# Designing a minibinder for phosphoglycolate phosphatase

The target is phosphoglycolate phosphatase from Lentisphaerota.

Target sequence: MKDNHCVIFDLDGTLADTIRDIAASVNRTRQDYGLPELPIDQIVSYTGDGARKLLERSFTDHPIDWDEGLQKMIRHYYDHPAENTALYPGVAEGLAKLKAAGWKLAVVTNKPGIVAREILKALDIAKYLDDIIGGNDGFPLKPDPEAIFHLMKKYGTAPENAWILGDNHTDMNSAAMAGINGAYASWGFGFPADTVFKIKVDSFEQFTGCLLKGE

Starting binder: PPSRLEVIRAVAAYVFKFDADPSPATKEEVLRGYRELRALFADDRESDPYKLLSALIAQLEAQ

A model of the two together, with the target as the first chain:
Amino acid sequence: MKDNHCVIFDLDGTLADTIRDIAASVNRTRQDYGLPELPIDQIVSYTGDGARKLLERSFTDHPIDWDEGLQKMIRHYYDHPAENTALYPGVAEGLAKLKAAGWKLAVVTNKPGIVAREILKALDIAKYLDDIIGGNDGFPLKPDPEAIFHLMKKYGTAPENAWILGDNHTDMNSAAMAGINGAYASWGFGFPADTVFKIKVDSFEQFTGCLLKGE
Amino acid sequence: PPSRLEVIRAVAAYVFKFDADPSPATKEEVLRGYRELRALFADDRESDPYKLLSALIAQLEAQ
């Protein structure tokens, strides 16, 4: 049976520079509780581990009802999904090239799925993606590999033909836990910690070039 | 001195470490890390990294 190739992408810091809109959703939520804004670089350091952790870290000075706060923050983001969000250079072209080469393409993100889908639609790249899995879409958050195993089974992809591209430790750890190829995207705002990865890439074009040459 | 992105990443690692183990010992380790990192910017106390780390120290001390 012919094995399919696949790439599983993170969204934030990998496909799109989302930090300004993430920070806006946090700060609008803080305003709802009468709190001063946090600096954007502080909010950046809180991202990557899901919306609940982002919220909790952003409200250590004033604990709130976490369920209520989370709903408010997600609503703020949903209402303003891509106002200051742009694709990184080469992303749209690279996705089109991979799709034309027959690759299965997916997003797996710890960002809430309802928000992730709106962002990817607004950036006009949802059309290249075979699947989009976010937080609260029925899988544990990264680095848990369950969503990755689900997609590999769905696509018929052997581990040697599966890739994760991401900018954060959760991406590289999920690739390691799934036994697949991790590619570290050095252009994002996440951190790799002491994780292992197969390759480091400095642009989306370099990443697609590595994959398509290896075909 | 470290770049803006290097500071952000170091802070994120400390945030992750404290979240995984919010013990008093880890709190002291993280505070020490923030103070040591901030000291690298002591020549420009109006710089964004100095201000960021000062705010983080104050926030963690208040917990």

Every structure and binding outcome described here is a computational prediction, not a measurement.

## Trial 1

The binder's isoleucine 8 goes to tyrosine and leucine 52 to tyrosine. Ile8, in helix 1, rests against target Asp41 and Val44; Leu52, in helix 3, against target Gln42. Is the predicted effect on affinity positive, negative or null?

Strongly negative. No reliable binding pose emerges, perhaps because the rings are too bulky for these sites. The starting binder remains the working design.

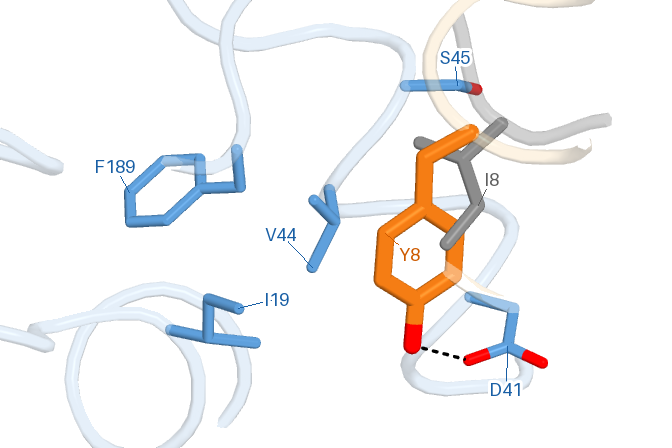
Isoleucine 8 to tyrosine near target Asp41 and Val44, with the old side chain gray, the new one orange and target residues blue. Dashes in these pictures mark polar contacts in a single prediction; the description keeps to bonds found in a majority of the models.

## Trial 2

Binder arginine 4 goes to serine and leucine 52 to glutamine. Arg4 forms a salt bridge with target Asp41, while Leu52 meets target Gln42. Would the modelled grip tighten or loosen?

Loosen greatly. The binder's placement becomes uncertain. Serine cannot supply the charge pairing, and glutamine is less hydrophobic than leucine; either could matter.

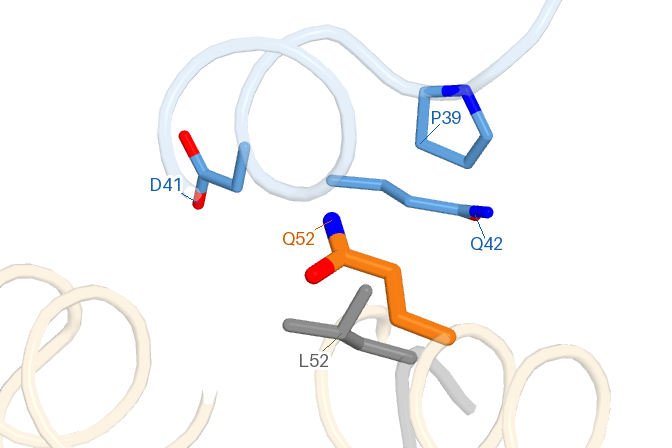
Leucine 52 to glutamine, with target Pro39, Asp41 and Gln42.

## Trial 3

Binder aspartate 19 goes to valine and glutamine 59 to arginine. Asp19 pairs with target Arg57, and Gln59 hydrogen-bonds to target Gln42 and Thr60. Is this a predicted improvement over the working design?

No, a big step backward, with no dependable pose. Removing Arg57's acidic partner while adding positive charge nearby may be responsible.

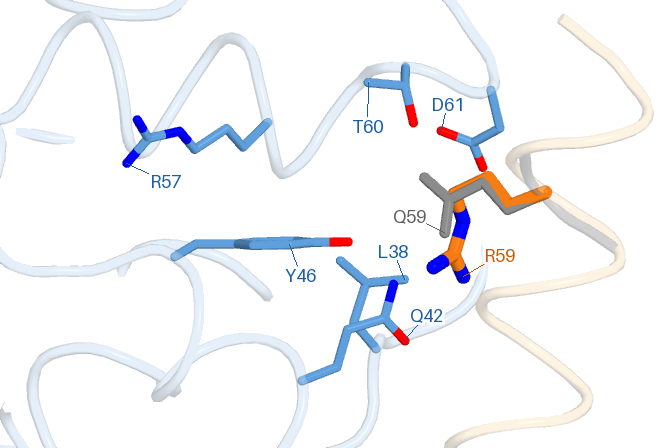
Glutamine 59 to arginine, laid onto the earlier pose, with target Gln42, Arg57 and Thr60.

## Trial 4

Binder isoleucine 8 goes to asparagine and alanine 13 to tyrosine. Ile8 contacts target Asp41 and Val44, and Ala13 lies against target Phe191. Is this variant predicted to bind worse?

Yes, much worse. Tyr13 still meets Phe191, and Asn8 hydrogen-bonds to Asp41 and, through its backbone, to target Ser45. The Val44 contact disappears, however, and polar bonds may be poor compensation for hydrophobic packing.

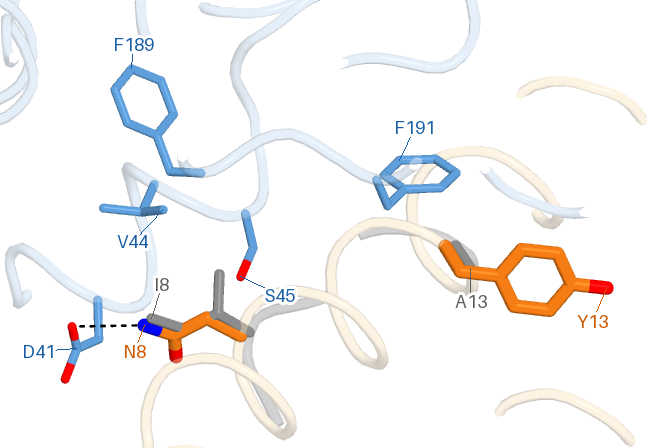
Isoleucine 8 to asparagine and alanine 13 to tyrosine, with target Asp41, Val44, Ser45 and Phe191.

## Trial 5

Binder isoleucine 8 goes to methionine and glutamine 59 to histidine. Ile8 sits against target Asp41 and Val44; Gln59 bonds to target Gln42 and Thr60. Would this be expected to raise or lower binding?

Lower it sharply. No trustworthy pose is found. Methionine is hydrophobic too, so isoleucine's branched shape may matter, though histidine could equally be at fault.

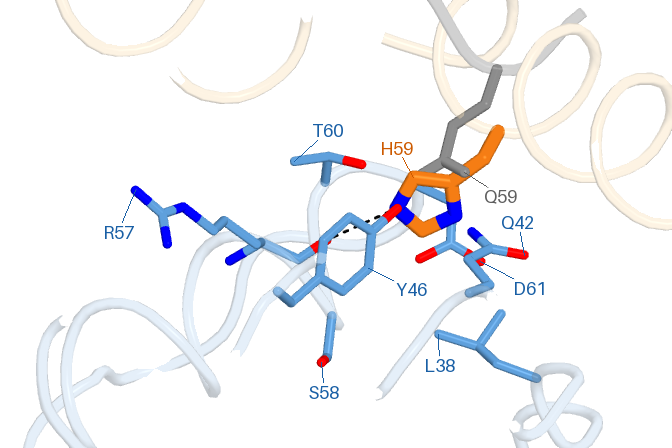
Glutamine 59 to histidine, with target Gln42, Tyr46 and Thr60.

## Trial 6

Binder alanine 12 goes to lysine and valine 15 to isoleucine. Both lie in helix 1, Ala12 against target Ser45 and Phe191, Val15 against target Tyr46 and Arg57. In which direction, if any, does predicted binding move?

Upward. Lys12 keeps alanine's contacts and hydrogen-bonds to target Thr47 and the backbones of Val44 and Thr47. Ile15 adds target Ser45, and binder Leu56 and Gln59 now reach Tyr46. Lysine's long chain can pack while its amine donates hydrogen bonds, and isoleucine probably fills more space. Both edits enter the working design.

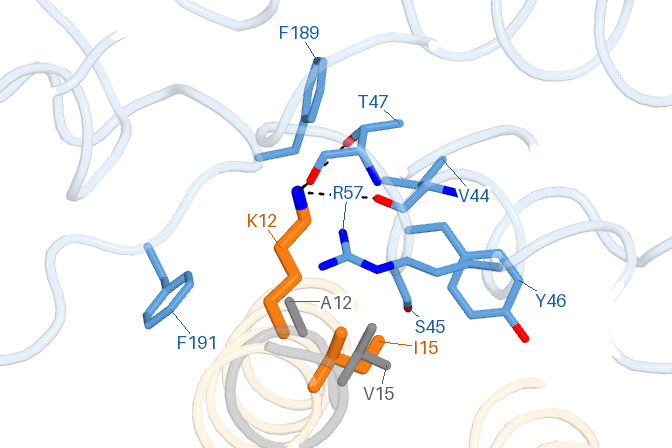
Alanine 12 to lysine and valine 15 to isoleucine, with target Val44, Ser45, Tyr46 and Thr47.

## Trial 7

Binder phenylalanine 16 goes to leucine and aspartate 19 to arginine. Phe16 touches target His169 and Phe191. Asp19 pairs with target Arg57 but lies near the like-charged target Asp49. Is the computed effect positive, negative or null?

Heavily negative, with no credible pose. Arginine would face Arg57 with the same charge, and leucine gives up a ring beside Phe191; both are plausible costs.

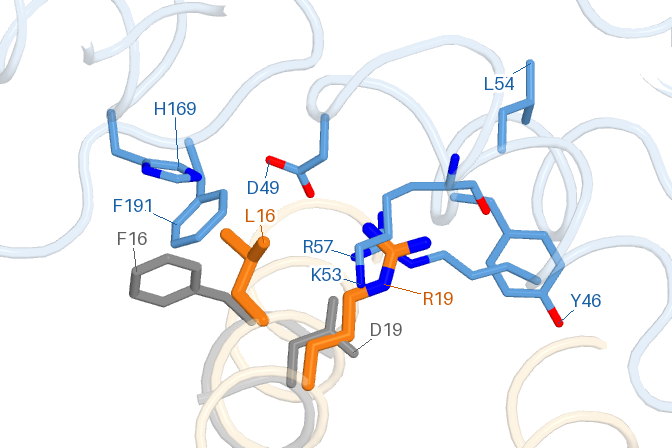
Aspartate 19 to arginine and phenylalanine 16 to leucine, laid onto the earlier pose, with target Asp49, Arg57 and Phe191.

## Trial 8

Binder phenylalanine 16 goes to histidine and leucine 56 to valine. Phe16 contacts target His169 and Phe191, and Leu56 contacts target Gln42 and Tyr46. Would the predicted grip tighten or loosen?

Tighten. His16 retains only Phe191, and Val56 merely grazes its neighbours. Binder Gln59 trades its bond to Gln42 for one to target Arg57's backbone. These contacts do not readily explain the gain. Both edits are carried forward.

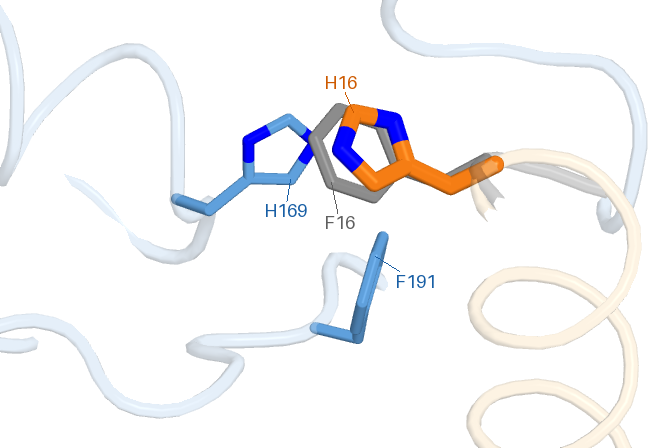
Phenylalanine 16 to histidine, with target His169 and Phe191.

## Trial 9

Binder isoleucine 8 goes to leucine and isoleucine 15 to alanine. Ile8 currently touches target Asp41, while Ile15 spans target Ser45, Tyr46 and Arg57. Does this improve on the working design's predicted binding?

No, it falls far behind. Leu8 shifts to target Val44 and Ser45, Ala15 makes no lasting contact, and binder Val11 loses Ser45. Lost packing around position 15 probably contributes, though leucine may too.

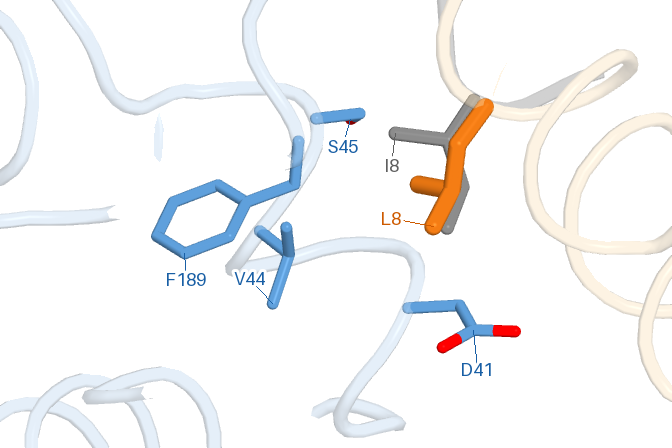
Isoleucine 8 to leucine, with target Asp41, Val44 and Ser45.

## Trial 10

Binder aspartate 19 goes to threonine and leucine 52 to alanine. Asp19 pairs with target Arg57, and Leu52 leans on target Asp41 and Gln42. Is modelled binding worse?

Yes, far worse. The binder shifts, leaving Thr19 brushing target Phe197 and Ala52 against target Phe191. Binder Arg9, Ile15 and Gln59 also lose contacts, suggesting that one or both original residues help position it.

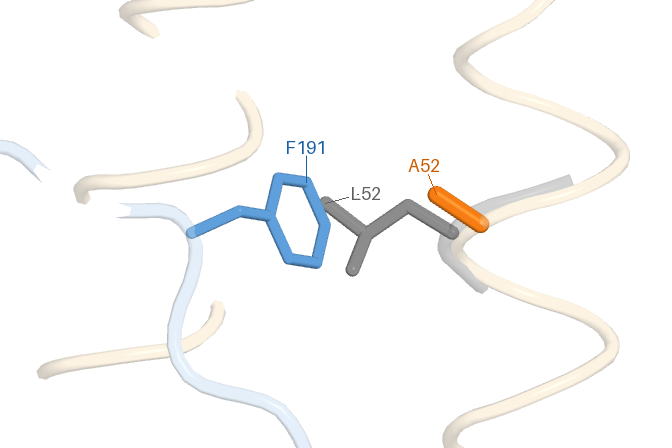
Leucine 52 to alanine beside target Phe191, with the old binder laid onto the new pose.

## Trial 11

Binder aspartate 48 goes to glutamine and glutamine 59 to glutamate. Asp48, in helix 3, sits near the like-charged target Asp41. Gln59 hydrogen-bonds to target Tyr46, Thr60 and the Arg57 backbone. Would binding be expected to rise or fall?

Neither, most likely. Gln48 hardly touches Asp41, binder Arg4 loses its packing there, and Glu59 holds only Thr60. Reduced repulsion may offset the lost contacts. Neither edit is kept.

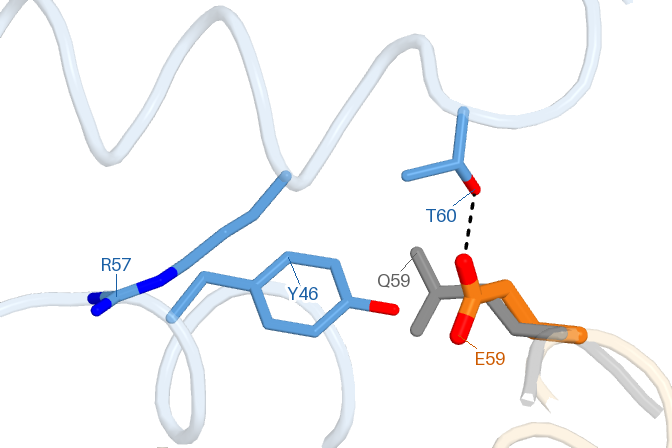
Glutamine 59 to glutamate, with target Tyr46, Arg57 and Thr60.

## Trial 12

Binder aspartate 19 goes to serine and alanine 55 to serine. Asp19 forms the salt bridge to target Arg57, whereas Ala55 only skims target Gln42. Which way, if either, does predicted binding go?

Steeply downward, and the pose is unresolved. Every replacement of Asp19 has accompanied a large loss, which points to the salt bridge, although none was tested alone.

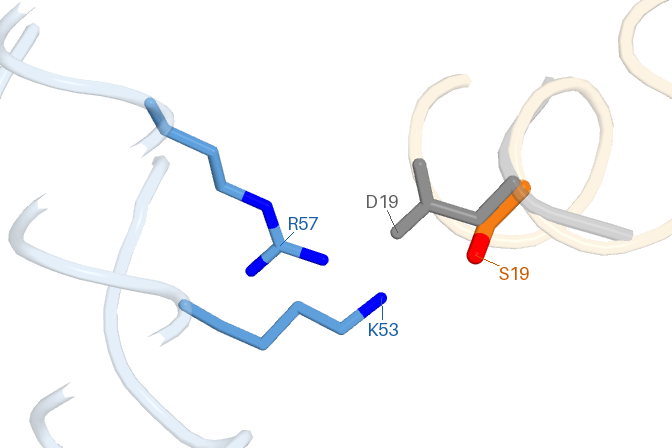
Aspartate 19 to serine, laid onto the earlier pose, with target Lys53 and Arg57.

## Trial 13

Binder lysine 12 goes to tryptophan and histidine 16 to serine. Lys12 bonds to target Val44 and Thr47 and lies along Ser45 and Phe191; His16 also touches Phe191. Is the predicted effect positive, negative or null?

Markedly negative. Trp12 keeps the packing, adds target His169 and Ala193, and bonds to target Asp49, but lysine's hydrogen bonds vanish. Ser16 scarcely touches the target. Although binder Ile8 gains contacts, Leu5, Arg9 and Ala13 lose some along the target's Gly188–Phe191 loop. The large ring may unseat helix 1.

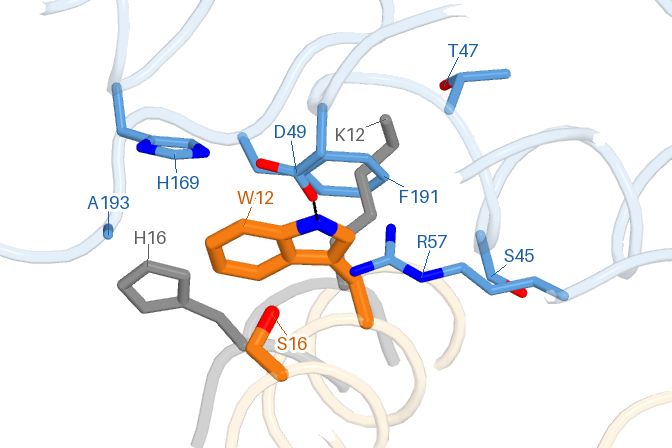
Lysine 12 to tryptophan and histidine 16 to serine, with target Thr47, Asp49, His169 and Phe191.

## Trial 14

Binder alanine 13 goes to tyrosine and aspartate 48 to tyrosine. Ala13 touches target Phe191, and Asp48 lies close to target Asp41. Would the computed grip tighten or loosen?

Neither, likely. Tyr13 meets Phe191, Tyr48 settles against Asp41, and binder Ile8 gains target Ser45. Both sites apparently tolerate a ring, which makes Asn8 the likelier cause of the loss in trial 4. The working design is unchanged.

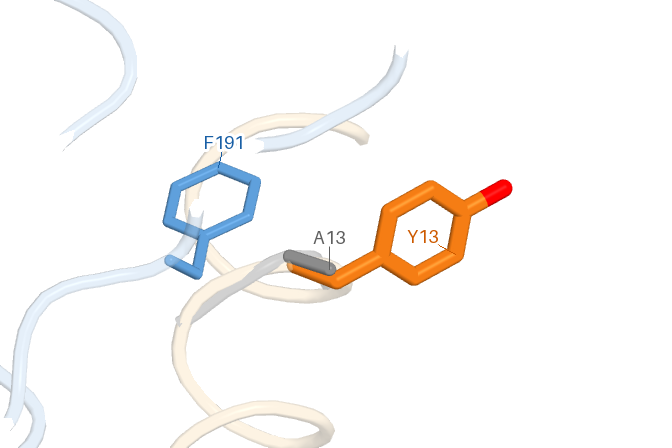
Alanine 13 to tyrosine, with target Phe191.

## Trial 15

Binder glutamine 59 goes to glutamate and glutamine 63 to arginine. Gln59 bonds to target Tyr46, Thr60 and the Arg57 backbone; Gln63, at the chain's end, grazes Thr60. Is this a predicted improvement?

Yes, an improvement. Glu59 holds only Thr60, Arg63 remains peripheral, and binder Lys12 gains a bond to target Phe189's backbone. The local contacts leave the gain unexplained. Glu59 and Arg63, about a helical turn apart, might stabilize the binder through opposite charges. Both edits are kept.

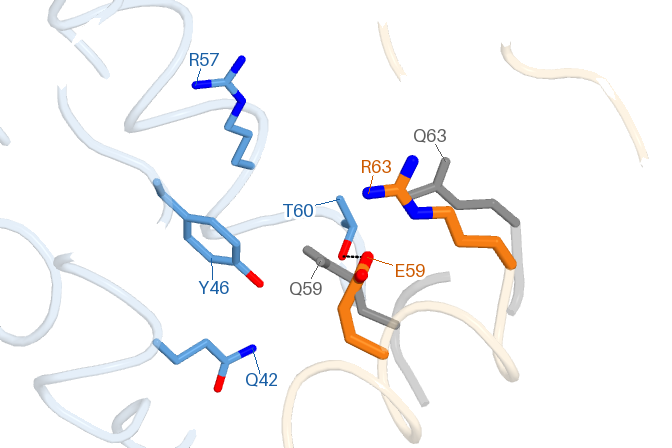
Glutamine 59 to glutamate and glutamine 63 to arginine, with target Tyr46, Arg57 and Thr60.

## What the predictions favor

The best design combines the edits from trials 6, 8 and 15. It is predicted to bind far better than the start, with a confidently modelled interface.

Final binder: PPSRLEVIRAVKAYIHKFDADPSPATKEEVLRGYRELRALFADDRESDPYKLLSAVIAELEAR

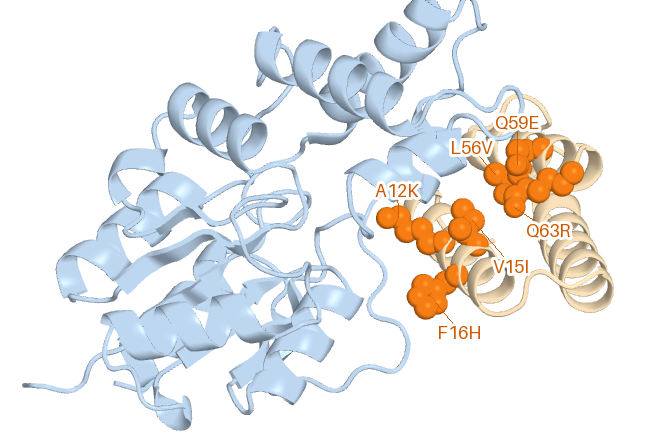
The final complex, with the target pale blue, the binder pale orange and the side chains changed from the start as orange spheres.

Binder helix 1 carries most of the interface. The predictions favor opposite charges at its ends: Arg4 for target Asp41 and Asp19 for target Arg57. Between them, branched hydrophobic Ile8 meets target Asp41 and Val44, and Ile15 covers target Ser45, Tyr46 and Arg57. Long hydrogen-bond donors suit the target's exposed backbone, with Arg9 reaching Ser186, Gly188 and Gly190, and Lys12 reaching Val44, Thr47 and Phe189. Binder Leu5 rests on target Phe189, and the best design has a small polar ring at position 16.

On helix 3, the predictions favor leucine at 52, against target Asp41 and Gln42, and glutamate or glutamine at 59, bonding to target Thr60. Binder positions 13 and 48 appear tolerant.

The edits to avoid are those replacing Ile8, Asp19 or Leu52, removing Arg4's charge, shrinking position 15 to alanine or putting tryptophan at 12. Because all edits came in pairs, each individual preference remains an inference.